# Minibinder variants against a DUF4174 domain

The target is a DUF4174 domain-containing protein from a Rhodobacterales bacterium.

Target sequence: MLNILLITLILFGSSYDQSYGFEKKMNKIDLETYKWTKRLLVINLKSKDKEKLSYINNWLFANKCKIEDRNINIVFFKDFKNKKYKEPPFLKDFGFWLIGYDGEVKSFSLEEKFVNKIFYLIDQMPIRQQEMLMYKKKC

Starting minibinder: MTREERELLRAIERIFKRKEIKPPRPLTRRDLRAILRQIEKSGGRVSEERLIRFVFAAMAGPLPDKNGRKPPDA

Predicted starting complex, target first:
């Protein structure tokens, strides 16, 4: 009964910053906090795989505006293994996961070239099409 | 409209005006009810950013209702 008043008053200004979002901390990130706030690109790579690491770093640099325009937060793990912390059930091994606003895995790949597909995948989503109608384009 | 629906609509209008977000059509009562349902599923408290995304979801297509259909792909 009082929930609506609390909804509208408490959280003004709670999220001014857009997150270019590079989560360094492993196993402590509650991905539930991103639901309906950010899309996620979750990455788990071997720290020894310098080729994939370099590919992703170059991609991040080259695509900063496109990532920001689609409200994507990068959640990066190195050598993550199945641990006793609360973790997303999909994060069992190395790979690349696109997570929607609803917290669901939209697509997955073992290969780093996957990141070249995520903009197209996001742009096919009805909610992304509403974002493009309602927001000014950043890029 | 109910009091909750009017208060929600006013809150959305203030946020959208401040952020210069221009919806492609007016919000309907059906939209507002769907947004309220998502707020309730979230525990009755939502950030401004979540609320904006709930509006986007409502305007993108059918939300879960009597049929139990999933929301649009996000």
């Amino acid at each position: 009964m009082l929930n609506i008043l609390l909804i509208t008053l408490i959280l003004f200004g709670s999220s001014y910053d857009q997150s270019y979002g590079f989560e360094k901390k492993m196993n402590k990130i509650d991905l539930e906090t991103y639901k309906w706030t950010k899309r996620l690109l979750v990455i788990n790579l071997k720290s020894k795989d310098k080729e994939k690491l370099s590919y992703i770093n170059n991609w991040l640099f080259a695509n900063k505006c496109k990532i920001e325009d689609r409200n994507i937060n990068i959640v990066f793990f190195k050598d993550f293994k199945n641990k006793k912390y609360k973790e997303p059930p999909f994060l069992k091994d190395f790979g690349f996961w696109l997570i929607g606003y609803d917290g669901e895995v939209k697509s997955f790949s073992l290969e780093e070239k996957f990141v070249n597909k995520i903009f197209y995948l996001i742009d096919q989503m009805p909610i992304r099409q509403q974002e493009m109608l309602m927001y000014k384009k950043k890029c | 409209m109910t009091r909750e629906e009017r208060e929600l609509l006013r809150a959305i209008e203030r946020i959208f005006k401040r952020k210069e977000i221009k919806p492609p059509r007016p919000l309907t009562r059906r939209d507002l009810r769907a947004i309220l349902r998502q707020i309730e599923k979230s525990g009755g408290r939502v950030s401004e950013e979540r609320l904006i995304r709930f509006v986007f979801a409502a305007m993108a297509g059918p939300l879960p209702d009597k049929n139990g259909r999933k929301p649009p792909d996000a």

All structures and outcomes here were computed rather than measured, so each statement about binding is a prediction from a modeled interface.

## Helix 3 and target Trp36

The first variant was R53W. Binder Arg53, in helix 3, packed against target Trp36 and Tyr101 and hydrogen-bonded to Tyr101. Predicted binding was much weaker than for the starting design, and the variant could not be placed reliably on the target. A rigid indole probably could not stand in for a flexible side chain that both lay against aromatic rings and offered a polar tip.

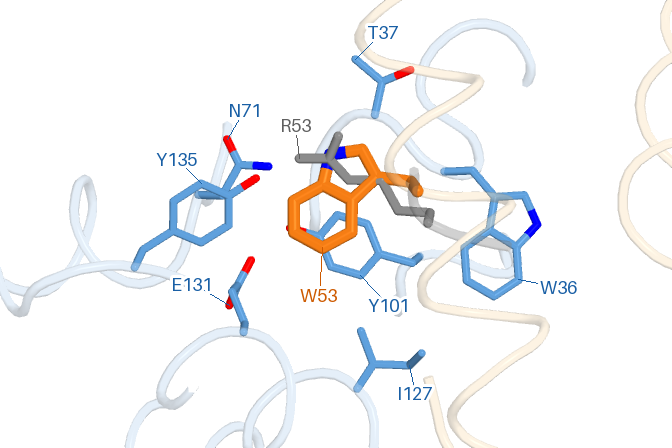
R53W near target Trp36 and Tyr101, with the old side chain in gray, the new one in orange and target residues in blue. In every panel, a dashed line is a polar contact in that particular model; a bond that most other predictions lack is treated as absent in the text.

F54Y added a hydroxyl to the neighboring binder residue, whose ring also rested on target Trp36. This replacement was expected to reduce affinity. Tyr54 still packed on Trp36, but the pose shifted and binder Arg53 picked up target Thr37. The hydroxyl may have been awkward to accommodate in a nonpolar contact.

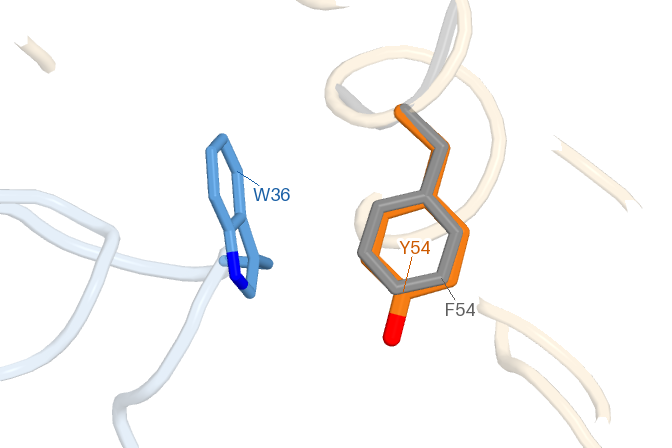
F54Y beside target Trp36.

## Helix 1 and the approach to helix 3

E7D shortened an acidic side chain in binder helix 1 that had no consistent contact with the target. Predicted binding was essentially unchanged. Asp7 made no lasting contact either, as might be expected when a position outside the interface keeps its charge.

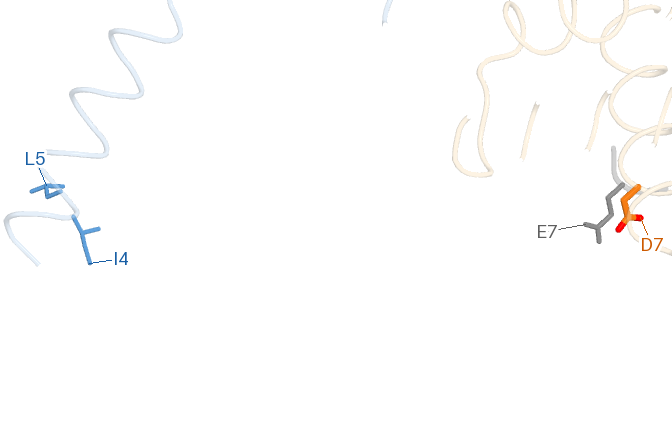
E7D with target Ile4 and Leu5.

Farther along that helix, I15Y replaced an isoleucine that also lacked a regular target partner. The variant scored about level with the starting design. Tyr15 grazed target Tyr135, and binder Phe16 began to pack on target Met134, but these additions were apparently too marginal to matter.

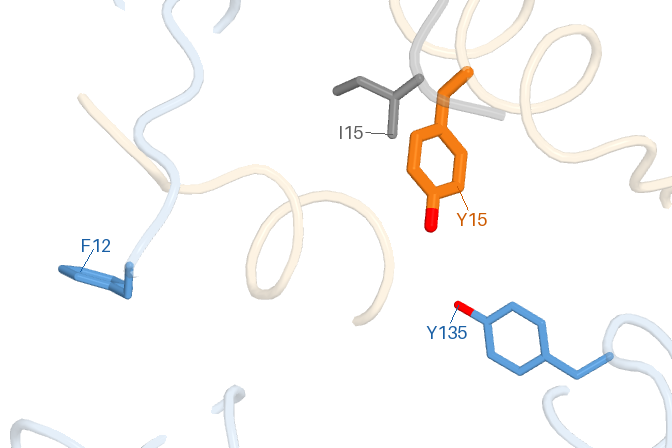
I15Y with target Phe12 and Tyr135.

E49Y altered a glutamate in binder helix 3 that only brushed target Trp36 and Thr37. It was predicted to diminish binding sharply, and no dependable bound arrangement emerged. Such light contacts do not explain so large a loss. The ring may have crowded the edge of the interface, or the charge may have helped organize the binder's arginine-rich surface.

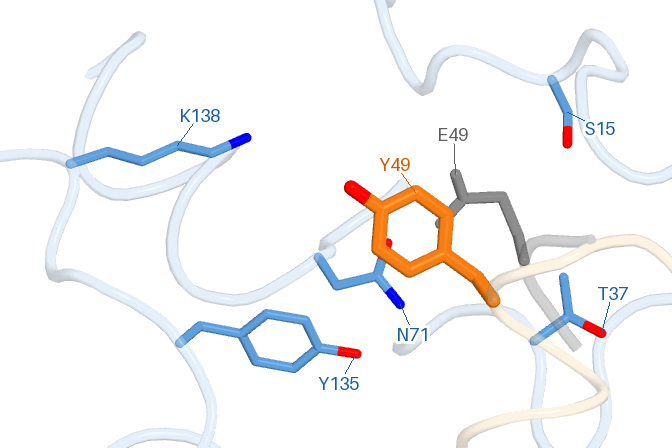
E49Y with nearby target residues including Thr37, Asn71 and Tyr135.

Back in helix 1, R18F exchanged an arginine without stable target contacts for an aromatic residue. Expected affinity stayed about the same. Phe18 found no steady partner, and a new backbone hydrogen bond between binder Ala74 and target Tyr101 brought no evident benefit.

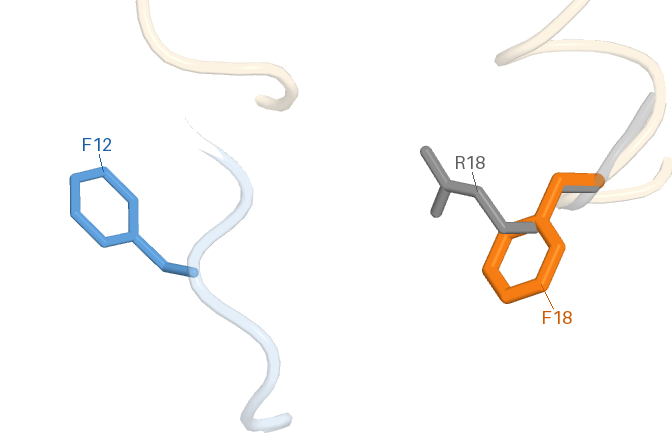
R18F with target Phe12.

S47E put a negative charge in the binder loop leading into helix 3, where the serine had no persistent contact with the target. The variant was inferior by the score, leaving the starting design as the running best. Glu47 made no persistent contact either, so the cause was probably indirect. Serine often caps the start of a helix, and glutamate may have served that role less well.

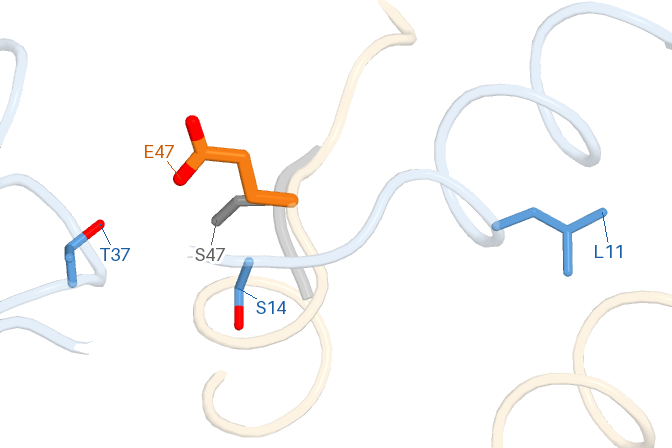
S47E with target Leu11, Ser14 and Thr37.

## The loop beside target Met134

K22L replaced a lysine in the loop after binder helix 1 that lightly touched target Leu133 and Met134. Predicted binding was weaker, and the position of the binder on the target became uncertain. Despite those nonpolar neighbors, leucine may have suited an exposed loop position poorly.

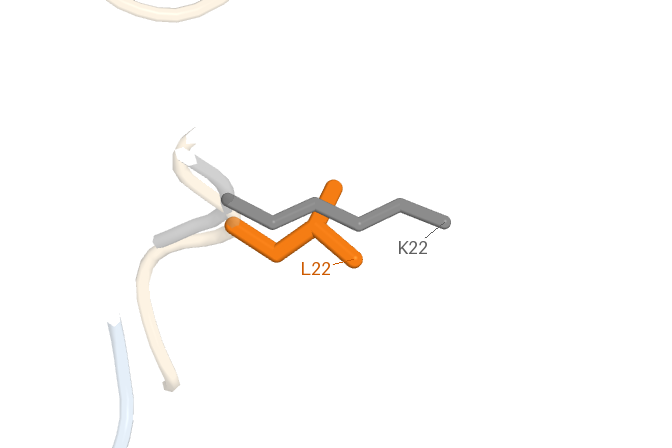
K22L, with no target residue near enough to be drawn.

K22N exchanged the same lysine, with its glancing contacts, for a short polar residue. This was predicted to boost binding, and the variant became the running best. The pose shifted, and the backbone of Asn22 formed a hydrogen bond with the backbone of target Met134. Since the side chain did not make that bond, the gain plausibly came from loop shape: asparagine readily adopts turn conformations that are less favorable for lysine and especially leucine.

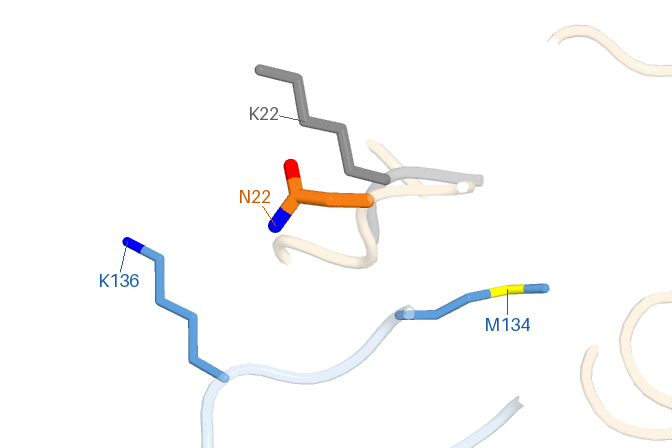
K22N beside target Met134 and Lys136.

## Helix 2 and the C-terminal tail

S42Y, made on the design carrying K22N, enlarged a serine in binder helix 2 that did not regularly reach the target. The variant was superior by the score and took over as the running best. Tyr42 packed on target Trp36, while binder Ala74 traded its packing on target Asp102 for a backbone hydrogen bond to target Arg39. The likeliest reason for the gain was that the ring spanned a gap serine could not, covering more of the tryptophan without replacing any of its helix 3 partners.

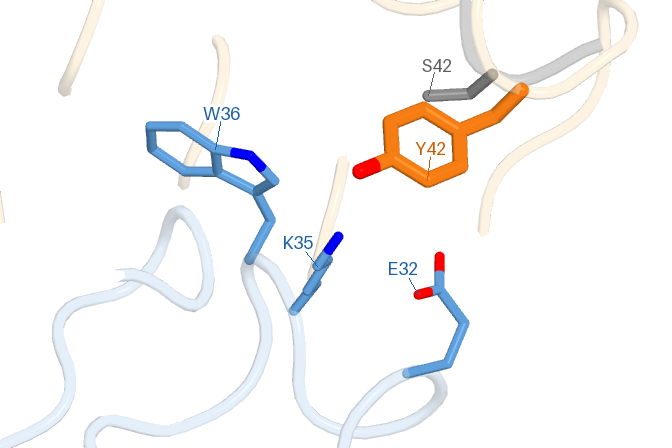
S42Y with target Glu32, Lys35 and Trp36.

In the binder's tail, D73A removed a negative charge that lay close to the like charge of target Asp102. Predicted binding hardly moved. Ala73 had no steady contact, and the pose shifted: target Ile127 gained binder Phe56 as a partner but lost Ala57 and Ala60, and binder Pro72 left target Pro126. Any relief from repulsion may have been offset by the lost packing.

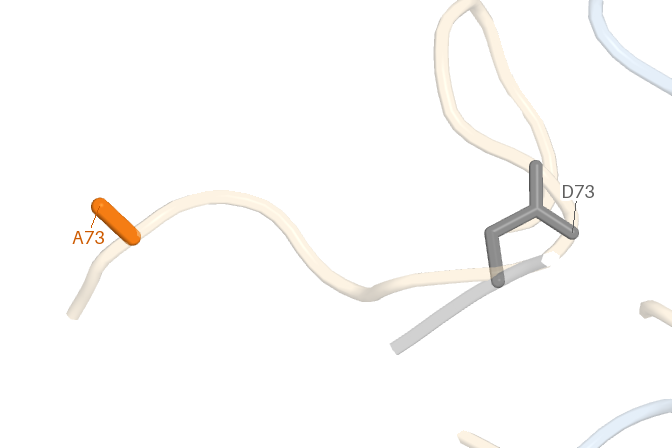
D73A, with the old binder laid onto the new pose and no target residue close enough to be drawn.

D73S removed the same charge near target Asp102 but kept a polar group. It too was expected to leave affinity much as it was, and Asp73 was retained. Ser73 just reached target Ile127, and the same packing contacts were gained and lost as with alanine. The aspartate may have been a mixed influence, since in the starting design it had also formed a salt bridge with target Lys106.

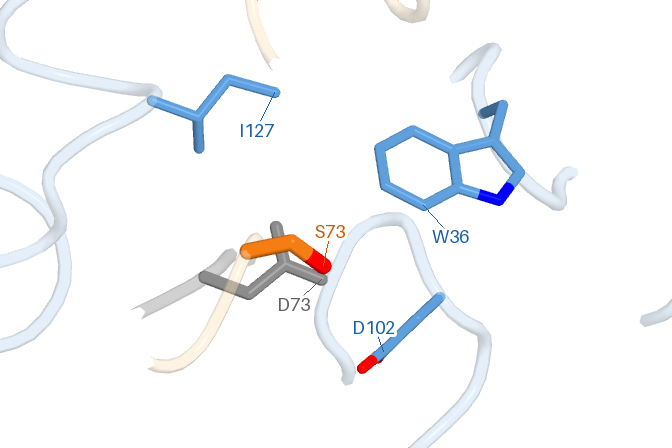
D73S with target Trp36, Asp102 and Ile127, the old binder laid onto the new pose.

## The patch at target Met134 and Tyr135

I21L moved the branch point of a binder loop residue that packed on target Met134 and Tyr135. By the score it matched the running best, and it was not adopted. Leu21 kept only the Tyr135 contact, while binder Phe16 met target Met134 and binder Met59 met target Gln130. The patch seemingly accepted either aliphatic shape, with neighbors making up the difference.

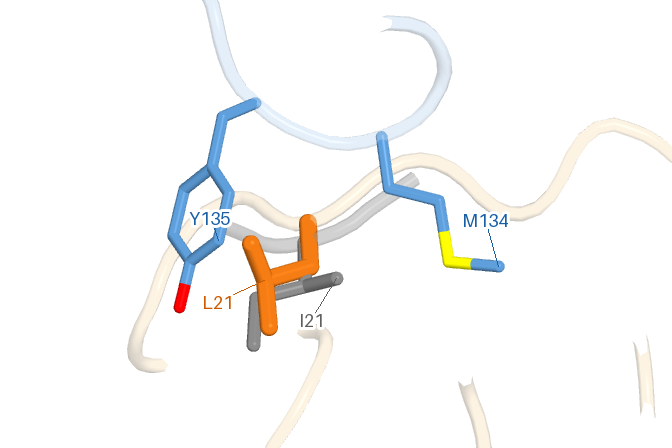
I21L beside target Met134 and Tyr135.

I21R placed a long, charged side chain where the isoleucine met those same target residues. Predicted binding was far weaker, and the modeled complex was no longer trustworthy. Together with the leucine result, this suggested that the position needed compact nonpolar bulk, and that a guanidinium group was too costly to shield from water there.

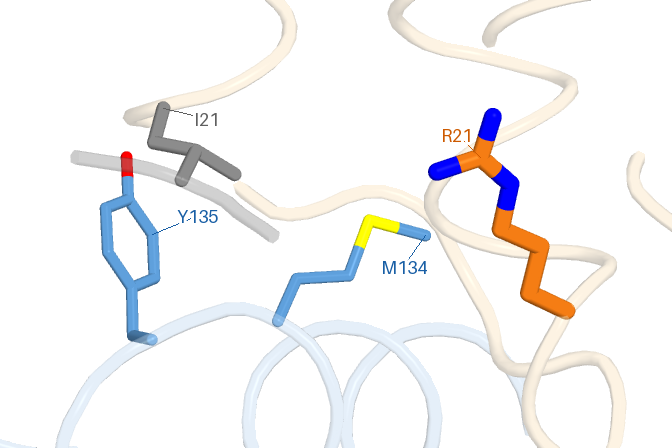
I21R with target Met134 and Tyr135, the variant laid onto the earlier design's pose.

## Along the face of helix 3

R50N shortened a binder arginine that packed on target Trp36 and hydrogen-bonded to the backbone of target Glu32 and Lys35. The replacement was expected to reduce affinity. In a shifted pose, Asn50 bonded to the target backbone at Lys35 and Trp36 and also to Thr37. Binder Tyr42 gained a hydrogen bond to Trp36, and binder Ala74 returned from target Arg39 to Asp102. These new bonds apparently did not repay the loss of arginine's reach to Glu32 and its packing on the indole.

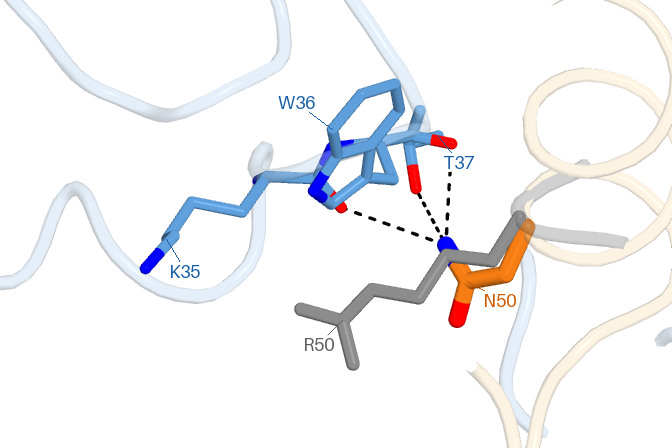
R50N with target Lys35, Trp36 and Thr37, the old binder laid onto the new pose.

F56M substituted a flexible chain for the binder ring that lay against target Glu131, Met134 and Tyr135. Predicted binding was stronger, making this variant, with K22N+S42Y retained, the running best. Met56 kept those partners and added target Ile127, and binder Met59 reached target Gln130. Binder Ala57 and Ala60 lost Ile127, and Ala74 lost its bond to target Arg39. Methionine probably followed the uneven surface of this target helix more closely than a flat ring could.

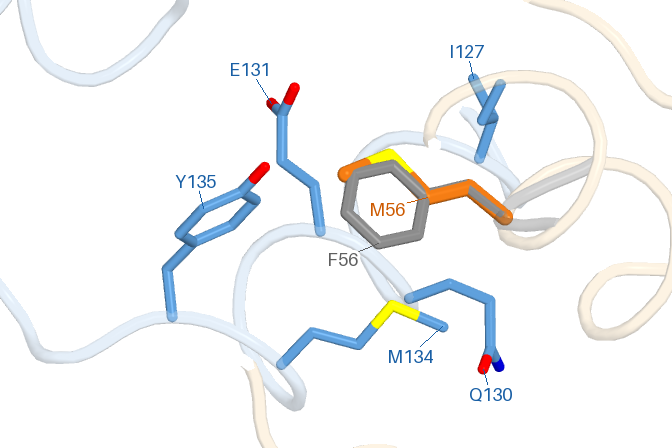
F56M with target Ile127, Gln130, Glu131, Met134 and Tyr135.

M59A trimmed the binder methionine that packed on target Gln130 and Met134. Expected affinity showed no clear change, and Met59 stayed. Ala59 still touched Gln130, while binder Phe16 took up contact with Met134, which may have compensated for the missing bulk.

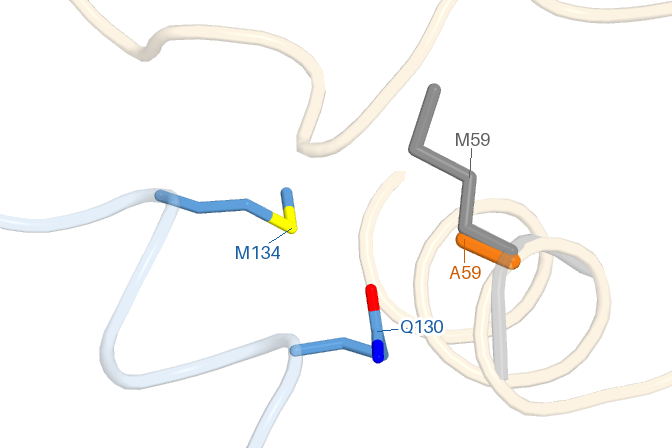
M59A beside target Gln130 and Met134.

## The resulting complex

The best design overall carried K22N+S42Y+F56M. Its predicted binding was much stronger than that of the starting design, and its interface was modeled with confidence.

Final minibinder: MTREERELLRAIERIFKRKEINPPRPLTRRDLRAILRQIEKYGGRVSEERLIRFVMAAMAGPLPDKNGRKPPDA

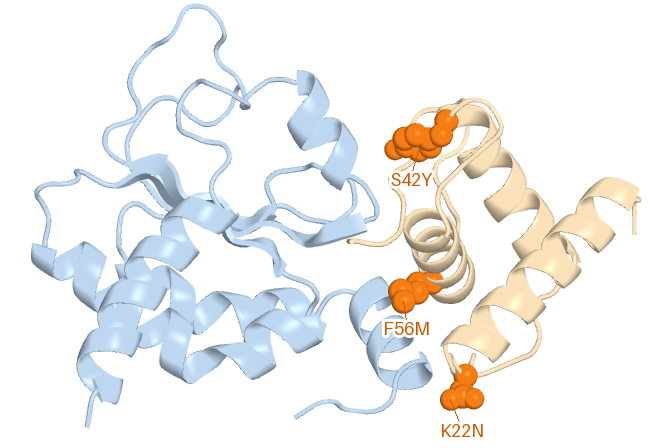
The whole final complex, with the target in pale blue, the binder in pale orange and the side chains that differ from the start as orange spheres.

## What the target wants

The predictions favored close coverage of two target surfaces. The first centered on Trp36, which was surrounded by binder Tyr42, Arg50, Arg53, Phe54, Ala57 and Ala74. It preferred tyrosine over serine at 42 and phenylalanine over tyrosine at 54. Arginine was favored at 50 and 53, where long side chains could lie against the indole while reaching the target backbone or Tyr101.

The second ran from target Pro126 to Tyr135. Here the predictions favored flexible, nonpolar methionine at binder position 56, isoleucine or leucine at 21, and asparagine at 22, whose backbone paired with that of target Met134. Binder Pro24, Ala60 and Pro72 also packed on this surface but were not varied. Position 59 tolerated alanine, and the tail's Asp73 and the tested helix 1 positions made little difference.

The predictions argued most strongly against arginine at binder position 21, tyrosine at 49 and tryptophan at 53, and also against leucine at 22, glutamate at 47 and asparagine at 50. Extra aromatic bulk helped only at 42, where it reached target Trp36 from a previously unused position, and residues with little or no target contact were not always safe to replace.